# A nanobody against a zinicin-like metallopeptidase

The target is a zinicin-like metallopeptidase from *Sediminivirga luteola*, possibly a single domain of it.

Target sequence: MNDARRLRRDRRGRGLRGPLLDSVHPAARRRELVFERNYAGQLRALRRRHPELEAVRFGLQRVPVFPAGEDLPLGRVLPASEASPAHIVLFRRPIETRAQDSRELPEIIGEVLRQQVALLLGIDEDEV

Starting nanobody, numbered sequentially along the chain: EVQLVESGGGLVQAGGSLRLSCVASGITFGNIATAWYRQPPGNERDWVATIVGTMKLYADSVKGRFTVSRDNAKNTLYLQMNSLEPEDTATYYCWDYASKIWGQGTLVTVSS

Every structure and binding outcome here is a computed prediction, with no experimental measurement behind it.

## Around the target's L121

What happens when the binder takes A33G, V52T and Y97L? A33 in CDR1 and V52 in CDR2 rest against the target's L121, with A33 also hydrogen-bonding to it, backbone to backbone. Y97 in CDR3 hydrogen-bonds to target E52 and lies against it, L121 and I123.

Result: The candidate is predicted to be severely damaging compared with the start, and no reliable binding arrangement emerges. Each edit trims nonpolar surface or makes it more polar, which may leave L121 poorly covered.

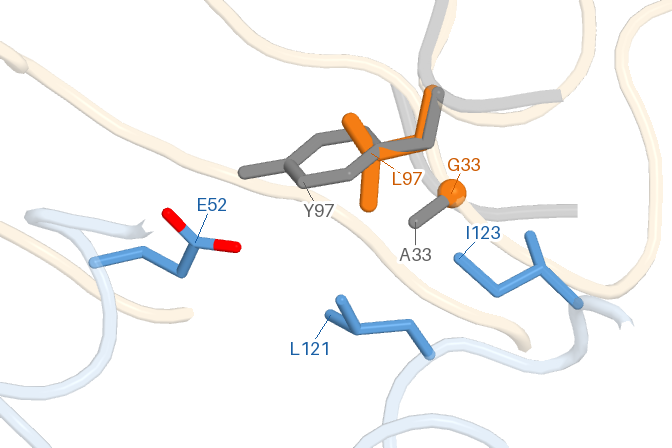
Y97L and A33G are overlaid on the earlier pose by target E52, L121 and I123, with old side chains gray, new ones orange and target residues blue. Throughout, dashed lines are the polar contacts of just the one model drawn; the discussion ignores those that don't recur across predictions.

How do A33K, V52D and Y97F fare at the same positions? The old residues all touch target L121, and Y97 also offers its hydroxyl to E52.

Result: This set, too, is predicted to be highly damaging, leaving the nanobody without a dependable placement. Charges beside a leucine may be costly to bury, and phenylalanine lacks the hydroxyl.

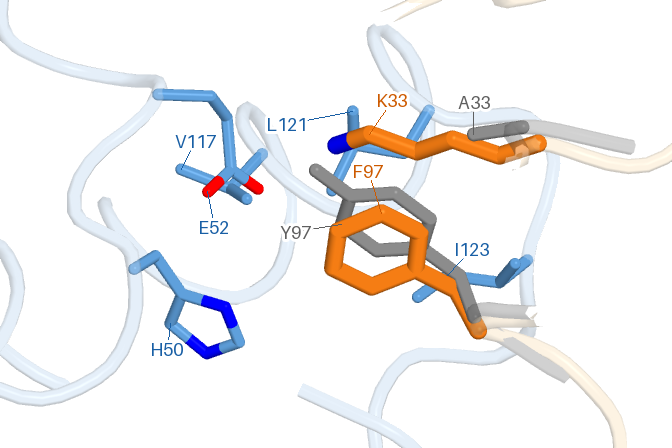
Y97F and A33K are overlaid on the earlier pose near target H50, E52 and L121.

## CDR3 beside the target's E127

What do A98N, S99N and K100R do in CDR3? A98 grazes target I123 and E127, and S99 has no lasting partner. K100 lies against E127 and hydrogen-bonds to its backbone.

Result: Together they are predicted to be advantageous, and all are carried forward as the best design so far. N98 now brushes target G122 as well, and N99 stays free. R100 only skims E127, while binder A33 loses its hydrogen bond to L121. These contacts don't explain the gain.

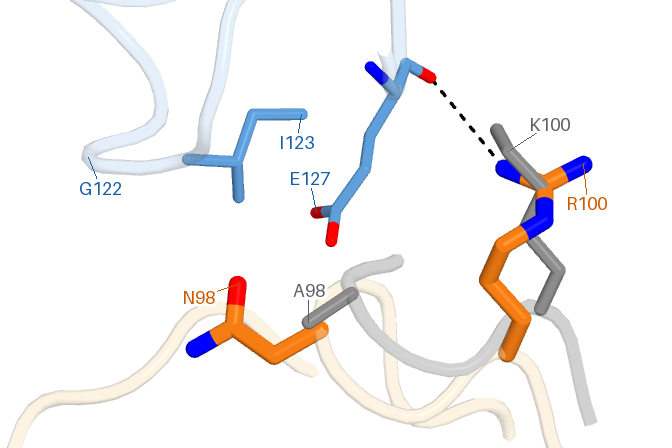
K100R and A98N are shown with target G122, I123 and E127.

## CDR2 and CDR3 across the target's helices

How does CDR2 respond to V52A, M55W and L57Y? V52 meets target L121, and L57 meets target A55. M55 nestles against P79 and A80 in a target loop and L120 in a helix.

Result: The predicted effect is very damaging relative to the best design so far, with no convincing complex. The aromatic rings may be too bulky here, while alanine offers L121 less cover.

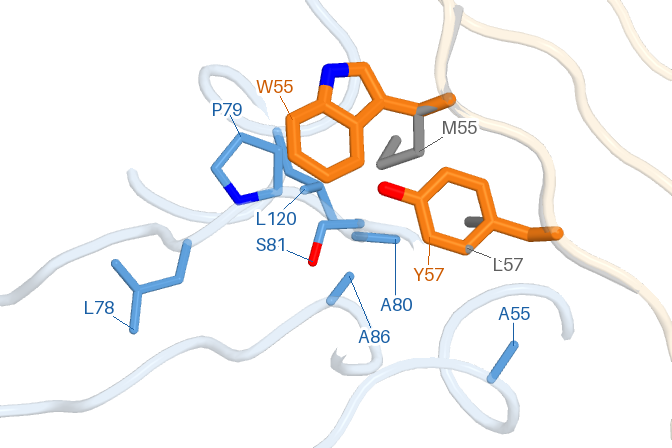
M55W and L57Y are overlaid on the earlier pose near target A55, P79, A80 and L120.

What follows from Y58L, Y97F and N98D? Y58 in CDR2 brushes target A55, Y97 hydrogen-bonds to E52 and touches L121, and N98 skims G122, I123 and E127.

Result: The edits are predicted to be strongly damaging, and the binding position is unresolved. Phenylalanine again gives up the hydrogen-bonding group, and D98 would bring a negative charge near the target's E127. Either could contribute.

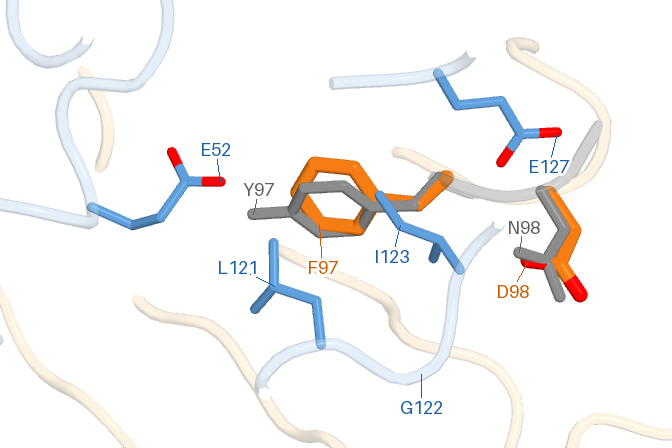
Y97F and N98D are overlaid on the earlier pose near target E52, L121 and E127.

Where do L57V, Y58H and Y97G lead? L57 rests on target A55, which Y58 touches lightly, and Y97 spans target E52 and L121.

Result: They lead to a severely damaging prediction, with no settled fit. Every replacement is smaller, and glycine removes the side chain altogether, so lost contact surface is a plausible cause.

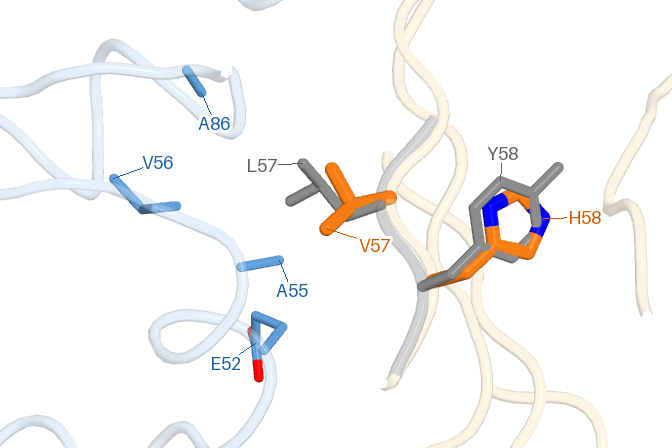
L57V and Y58H are overlaid on the earlier pose near target E52, A55 and V56.

What about A33L, V52M and M55I? A33 now only grazes target L121 and I123. V52 sits against L121, and M55 against P79, A80 and L120.

Result: Although all the new side chains are hydrophobic, the combination is predicted to be highly damaging and cannot be placed reliably. Shape may matter: larger residues could crowd L121, and branched isoleucine may not follow methionine's flexible path.

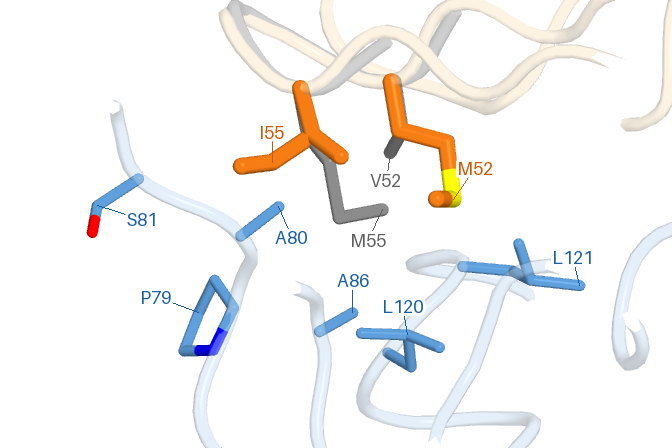
V52M and M55I are overlaid on the earlier pose near target P79, A80, L120 and L121.

How does the design take L57W, Y97R and R100S? L57 contacts target A55, Y97 engages E52 and L121, and R100 lightly touches E127.

Result: A strongly damaging change is predicted, without a trustworthy complex. Arginine could in principle pair with target E52, but any benefit may be outweighed by its own size, by tryptophan's bulk or by the loss of positive charge near E127.

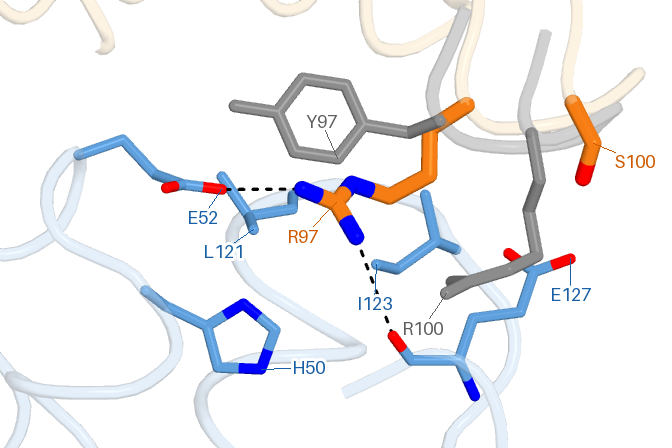
Y97R and R100S are shown with target H50, E52 and E127.

What comes of V52I, L57W and Y58K, all in CDR2? V52 leans on target L121, while L57 and, more faintly, Y58 touch target A55.

Result: This candidate is predicted to be very damaging, and its placement is uncertain. L57W recurs from the previous candidate, which suggests limited room beside A55, though the edit is never tested alone.

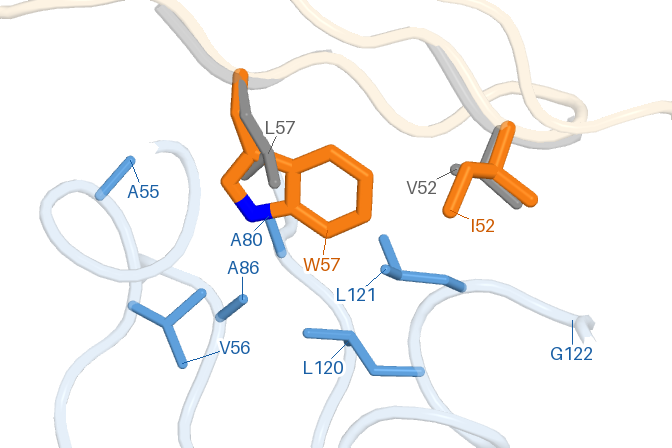
L57W and V52I are overlaid on the earlier pose near target A55, V56 and L121.

What is the effect of V52S, Y58H and Y97Q? V52 and Y97 both contact target L121, Y97 also bonds to E52, and Y58 skims A55.

Result: The prediction is severely damaging, with no well-defined complex. Glutamine can form hydrogen bonds, but neither it nor serine supplies much nonpolar surface for L121, which may be the difficulty.

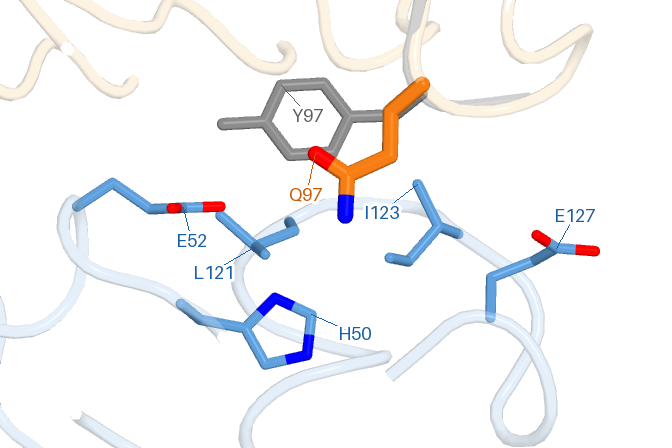
Y97Q is shown with target H50, E52, L121 and I123.

How do M55V, L57D and R100H play out? M55 fits against target P79, A80 and L120, L57 covers A55, and R100 brushes E127.

Result: These edits are predicted to be highly damaging, and no clear binding mode remains. Valine may be too short for methionine's patch. Aspartate would put a charge against a small nonpolar residue, on a helix that is already acidic nearby.

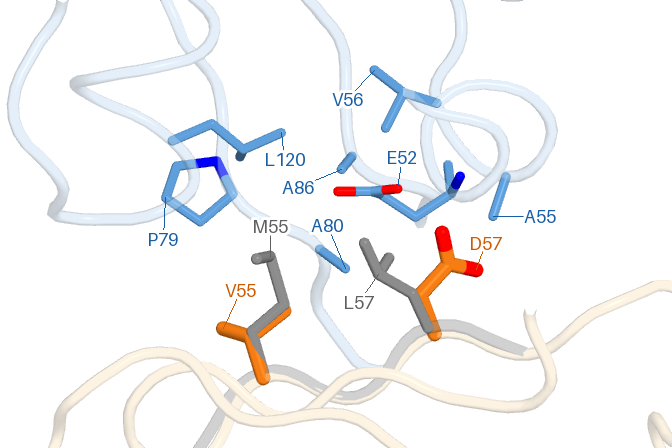
M55V and L57D are overlaid on the earlier pose near target E52, A55, P79 and L120.

## Between the target's E52 and L121

What changes with A33N, T54E and Y97K? A33 grazes target L121 and I123, and binder T54 in CDR2 has no regular contact. Y97 hydrogen-bonds to target E52 and lies against it and L121.

Result: The candidate is predicted to be strongly advantageous and becomes the best design so far, with all its edits kept. K97 forms a salt bridge with target E52, hydrogen-bonds to H50 and lays its chain along E52 and I123. N33 hydrogen-bonds to the backbone of L121, while the binder's new E54 finds no steady partner.

Elsewhere, binder N98 gains a hydrogen bond to the backbone of target G122, R100 forms a salt bridge with E127, and V52 loses its packing against L121. Matching charges and satisfying exposed backbone groups probably explain the gain, though no single edit can be credited. The earlier candidate with arginine at 97 suggests that a positive charge there is no guarantee.

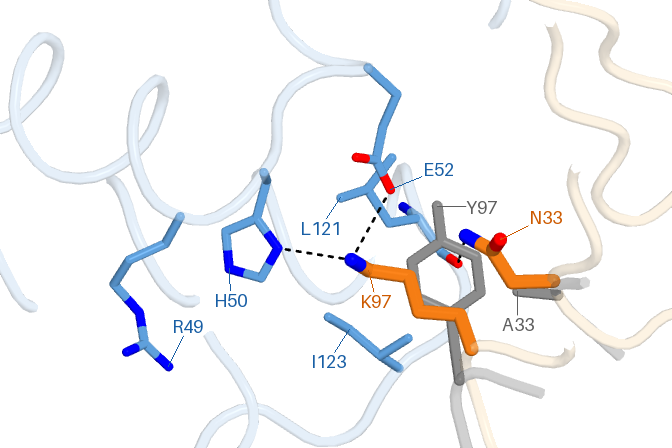
Y97K and A33N are shown with target H50, E52, L121 and I123.

What do T50G, L57V and Y58T bring to CDR2? T50 lightly touches target E52, L57 rests against target A55, and Y58 grazes that same alanine.

Result: Against the best design so far, they are predicted to be severely damaging, with no dependable arrangement. All shorten side chains facing one target helix, which may remove support that the polar contacts cannot replace.

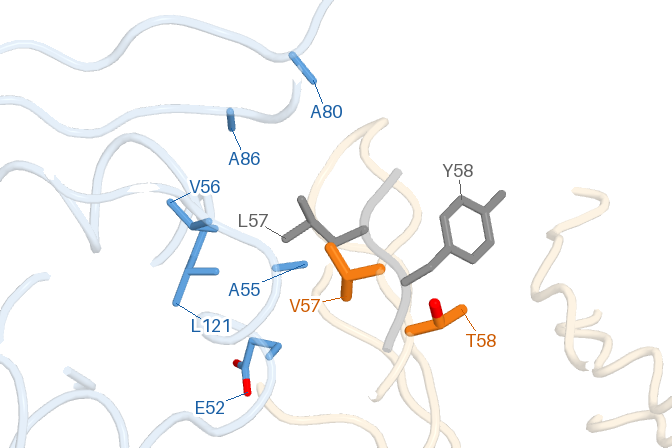
L57V and Y58T are overlaid in close-up near target E52, A55 and V56.

## CDR1 and the target's L121 to E127 stretch

How do F29I, N33S and R100K compare? F29 in CDR1 makes no lasting target contact, N33 bonds to the backbone of L121, and R100 pairs with E127.

Result: This set is predicted to be damaging. S33 keeps the backbone bond, K100 keeps the salt bridge, and I29 stays clear of the target. Binder T50 gains packing and a hydrogen bond with target E52, and V52 returns to L121, but K97 loses its bond to H50. That loss may contribute, though the contacts give no clear explanation.

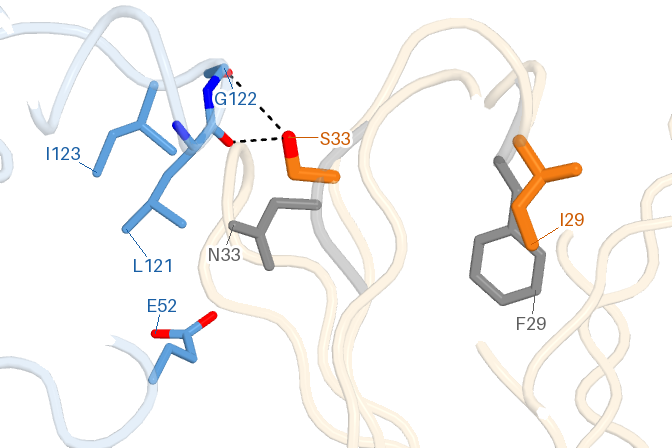
N33S and F29I are shown with target E52, L121, G122 and I123.

What happens with T50A, Y58E and R100S? T50 skims target E52, Y58 skims A55, and R100 holds the salt bridge to E127.

Result: The edits are predicted to be very damaging, and the nanobody shifts on the target. A50 and S100 have no steady partners, while E58 still brushes A55. Binder N33 trades its bond with L121 for one with target E52, V52 also meets E52, and I32 reaches E127. Binder W47 loses target A55, and M55 loses P79. Removing the salt bridge while adding an acid near the acidic helix may drive the slide.

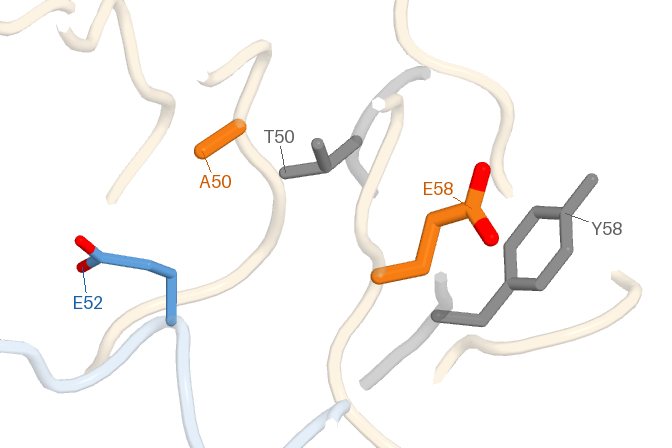
Y58E and T50A are shown with target E52.

What do F29I, N33S and T34L do within CDR1? Of the old residues, only N33 has a steady target contact, its hydrogen bond to the backbone of L121.

Result: A damaging effect is predicted. S33 retains the bond, and I29 and L34 have no regular target partners. Binder V52 regains L121, and N98 adds packing on I123 and a bond to the backbone of D124, so the contacts don't explain the decline. F29I and N33S also appear together in an earlier damaging candidate, hinting that one or both disturb the shape of CDR1.

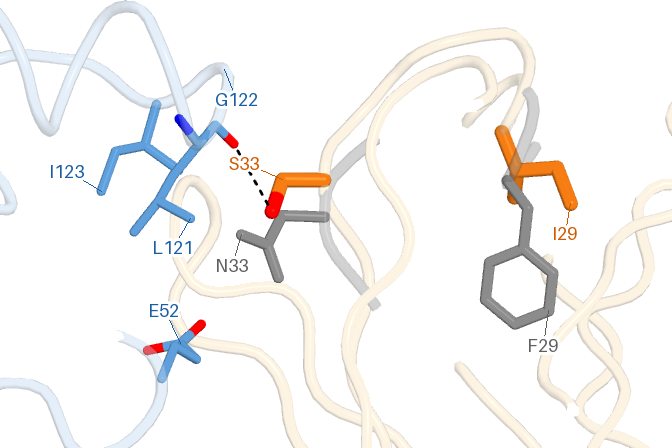
N33S and F29I appear beside target E52, L121, G122 and I123.

## The target's H50, E52 and P79

What is the outcome of T50N, M55V and K97L? T50 grazes target E52, and M55 lies against P79, A80 and L120. K97 pairs with E52, bonds to H50 and touches I123.

Result: The combination is predicted to be severely damaging, with no credible placement. Leucine can make neither the salt bridge nor the hydrogen bond, and valine may again fall short of methionine's reach.

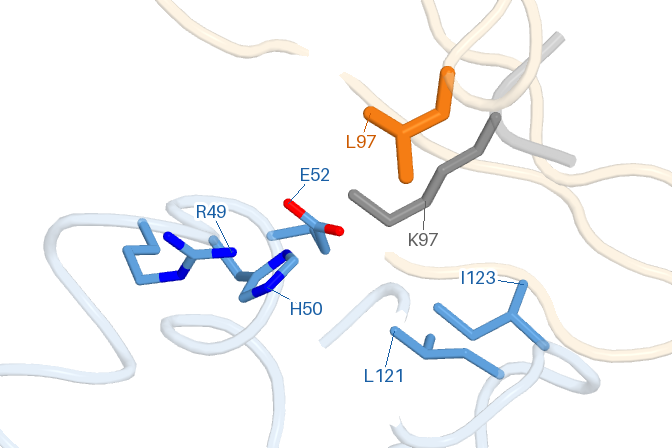
K97L is shown with target H50, E52, L121 and I123.

## What this target wants

The best design overall carries A33N, T54E, Y97K, A98N, S99N and K100R. Its predicted binding is far better than the start's, and its interface is modelled with confidence.

Final sequence: EVQLVESGGGLVQAGGSLRLSCVASGITFGNINTAWYRQPPGNERDWVATIVGEMKLYADSVKGRFTVSRDNAKNTLYLQMNSLEPEDTATYYCWDKNNRIWGQGTLVTVSS

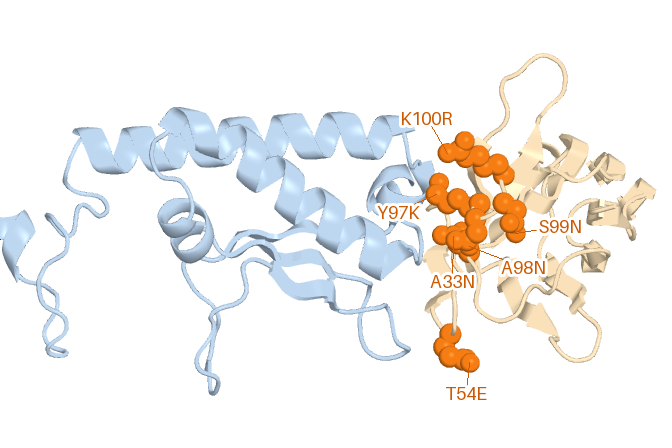
The whole final complex has the target in pale blue, the binder in pale orange and the side chains changed from the start as orange spheres.

The predictions favor long, positive CDR3 side chains facing the target's glutamates: K97 for E52, with a hydrogen bond to H50, and R100 for E127. They also favor compact polar residues beside exposed target backbone, with N33 at L121 and N98 at G122.

Nonpolar contacts complete the modelled interface. The binder's flexible M55 fits target P79, A80 and L120, and L57 covers A55. Framework W47 lies across target P51, E52, E54 and A55. Binder D60 makes a backbone hydrogen bond with target E54, despite their like charges. Neither framework residue is ever edited.

The predictions argue against bulkier, shorter or branched replacements at binder positions 55 and 57, against replacing V52 or Y58, against new acids at 57, 58 or 98, and against removing the positive charge at 97 or 100. Because the edits always come in groups, these preferences are inferences from combinations.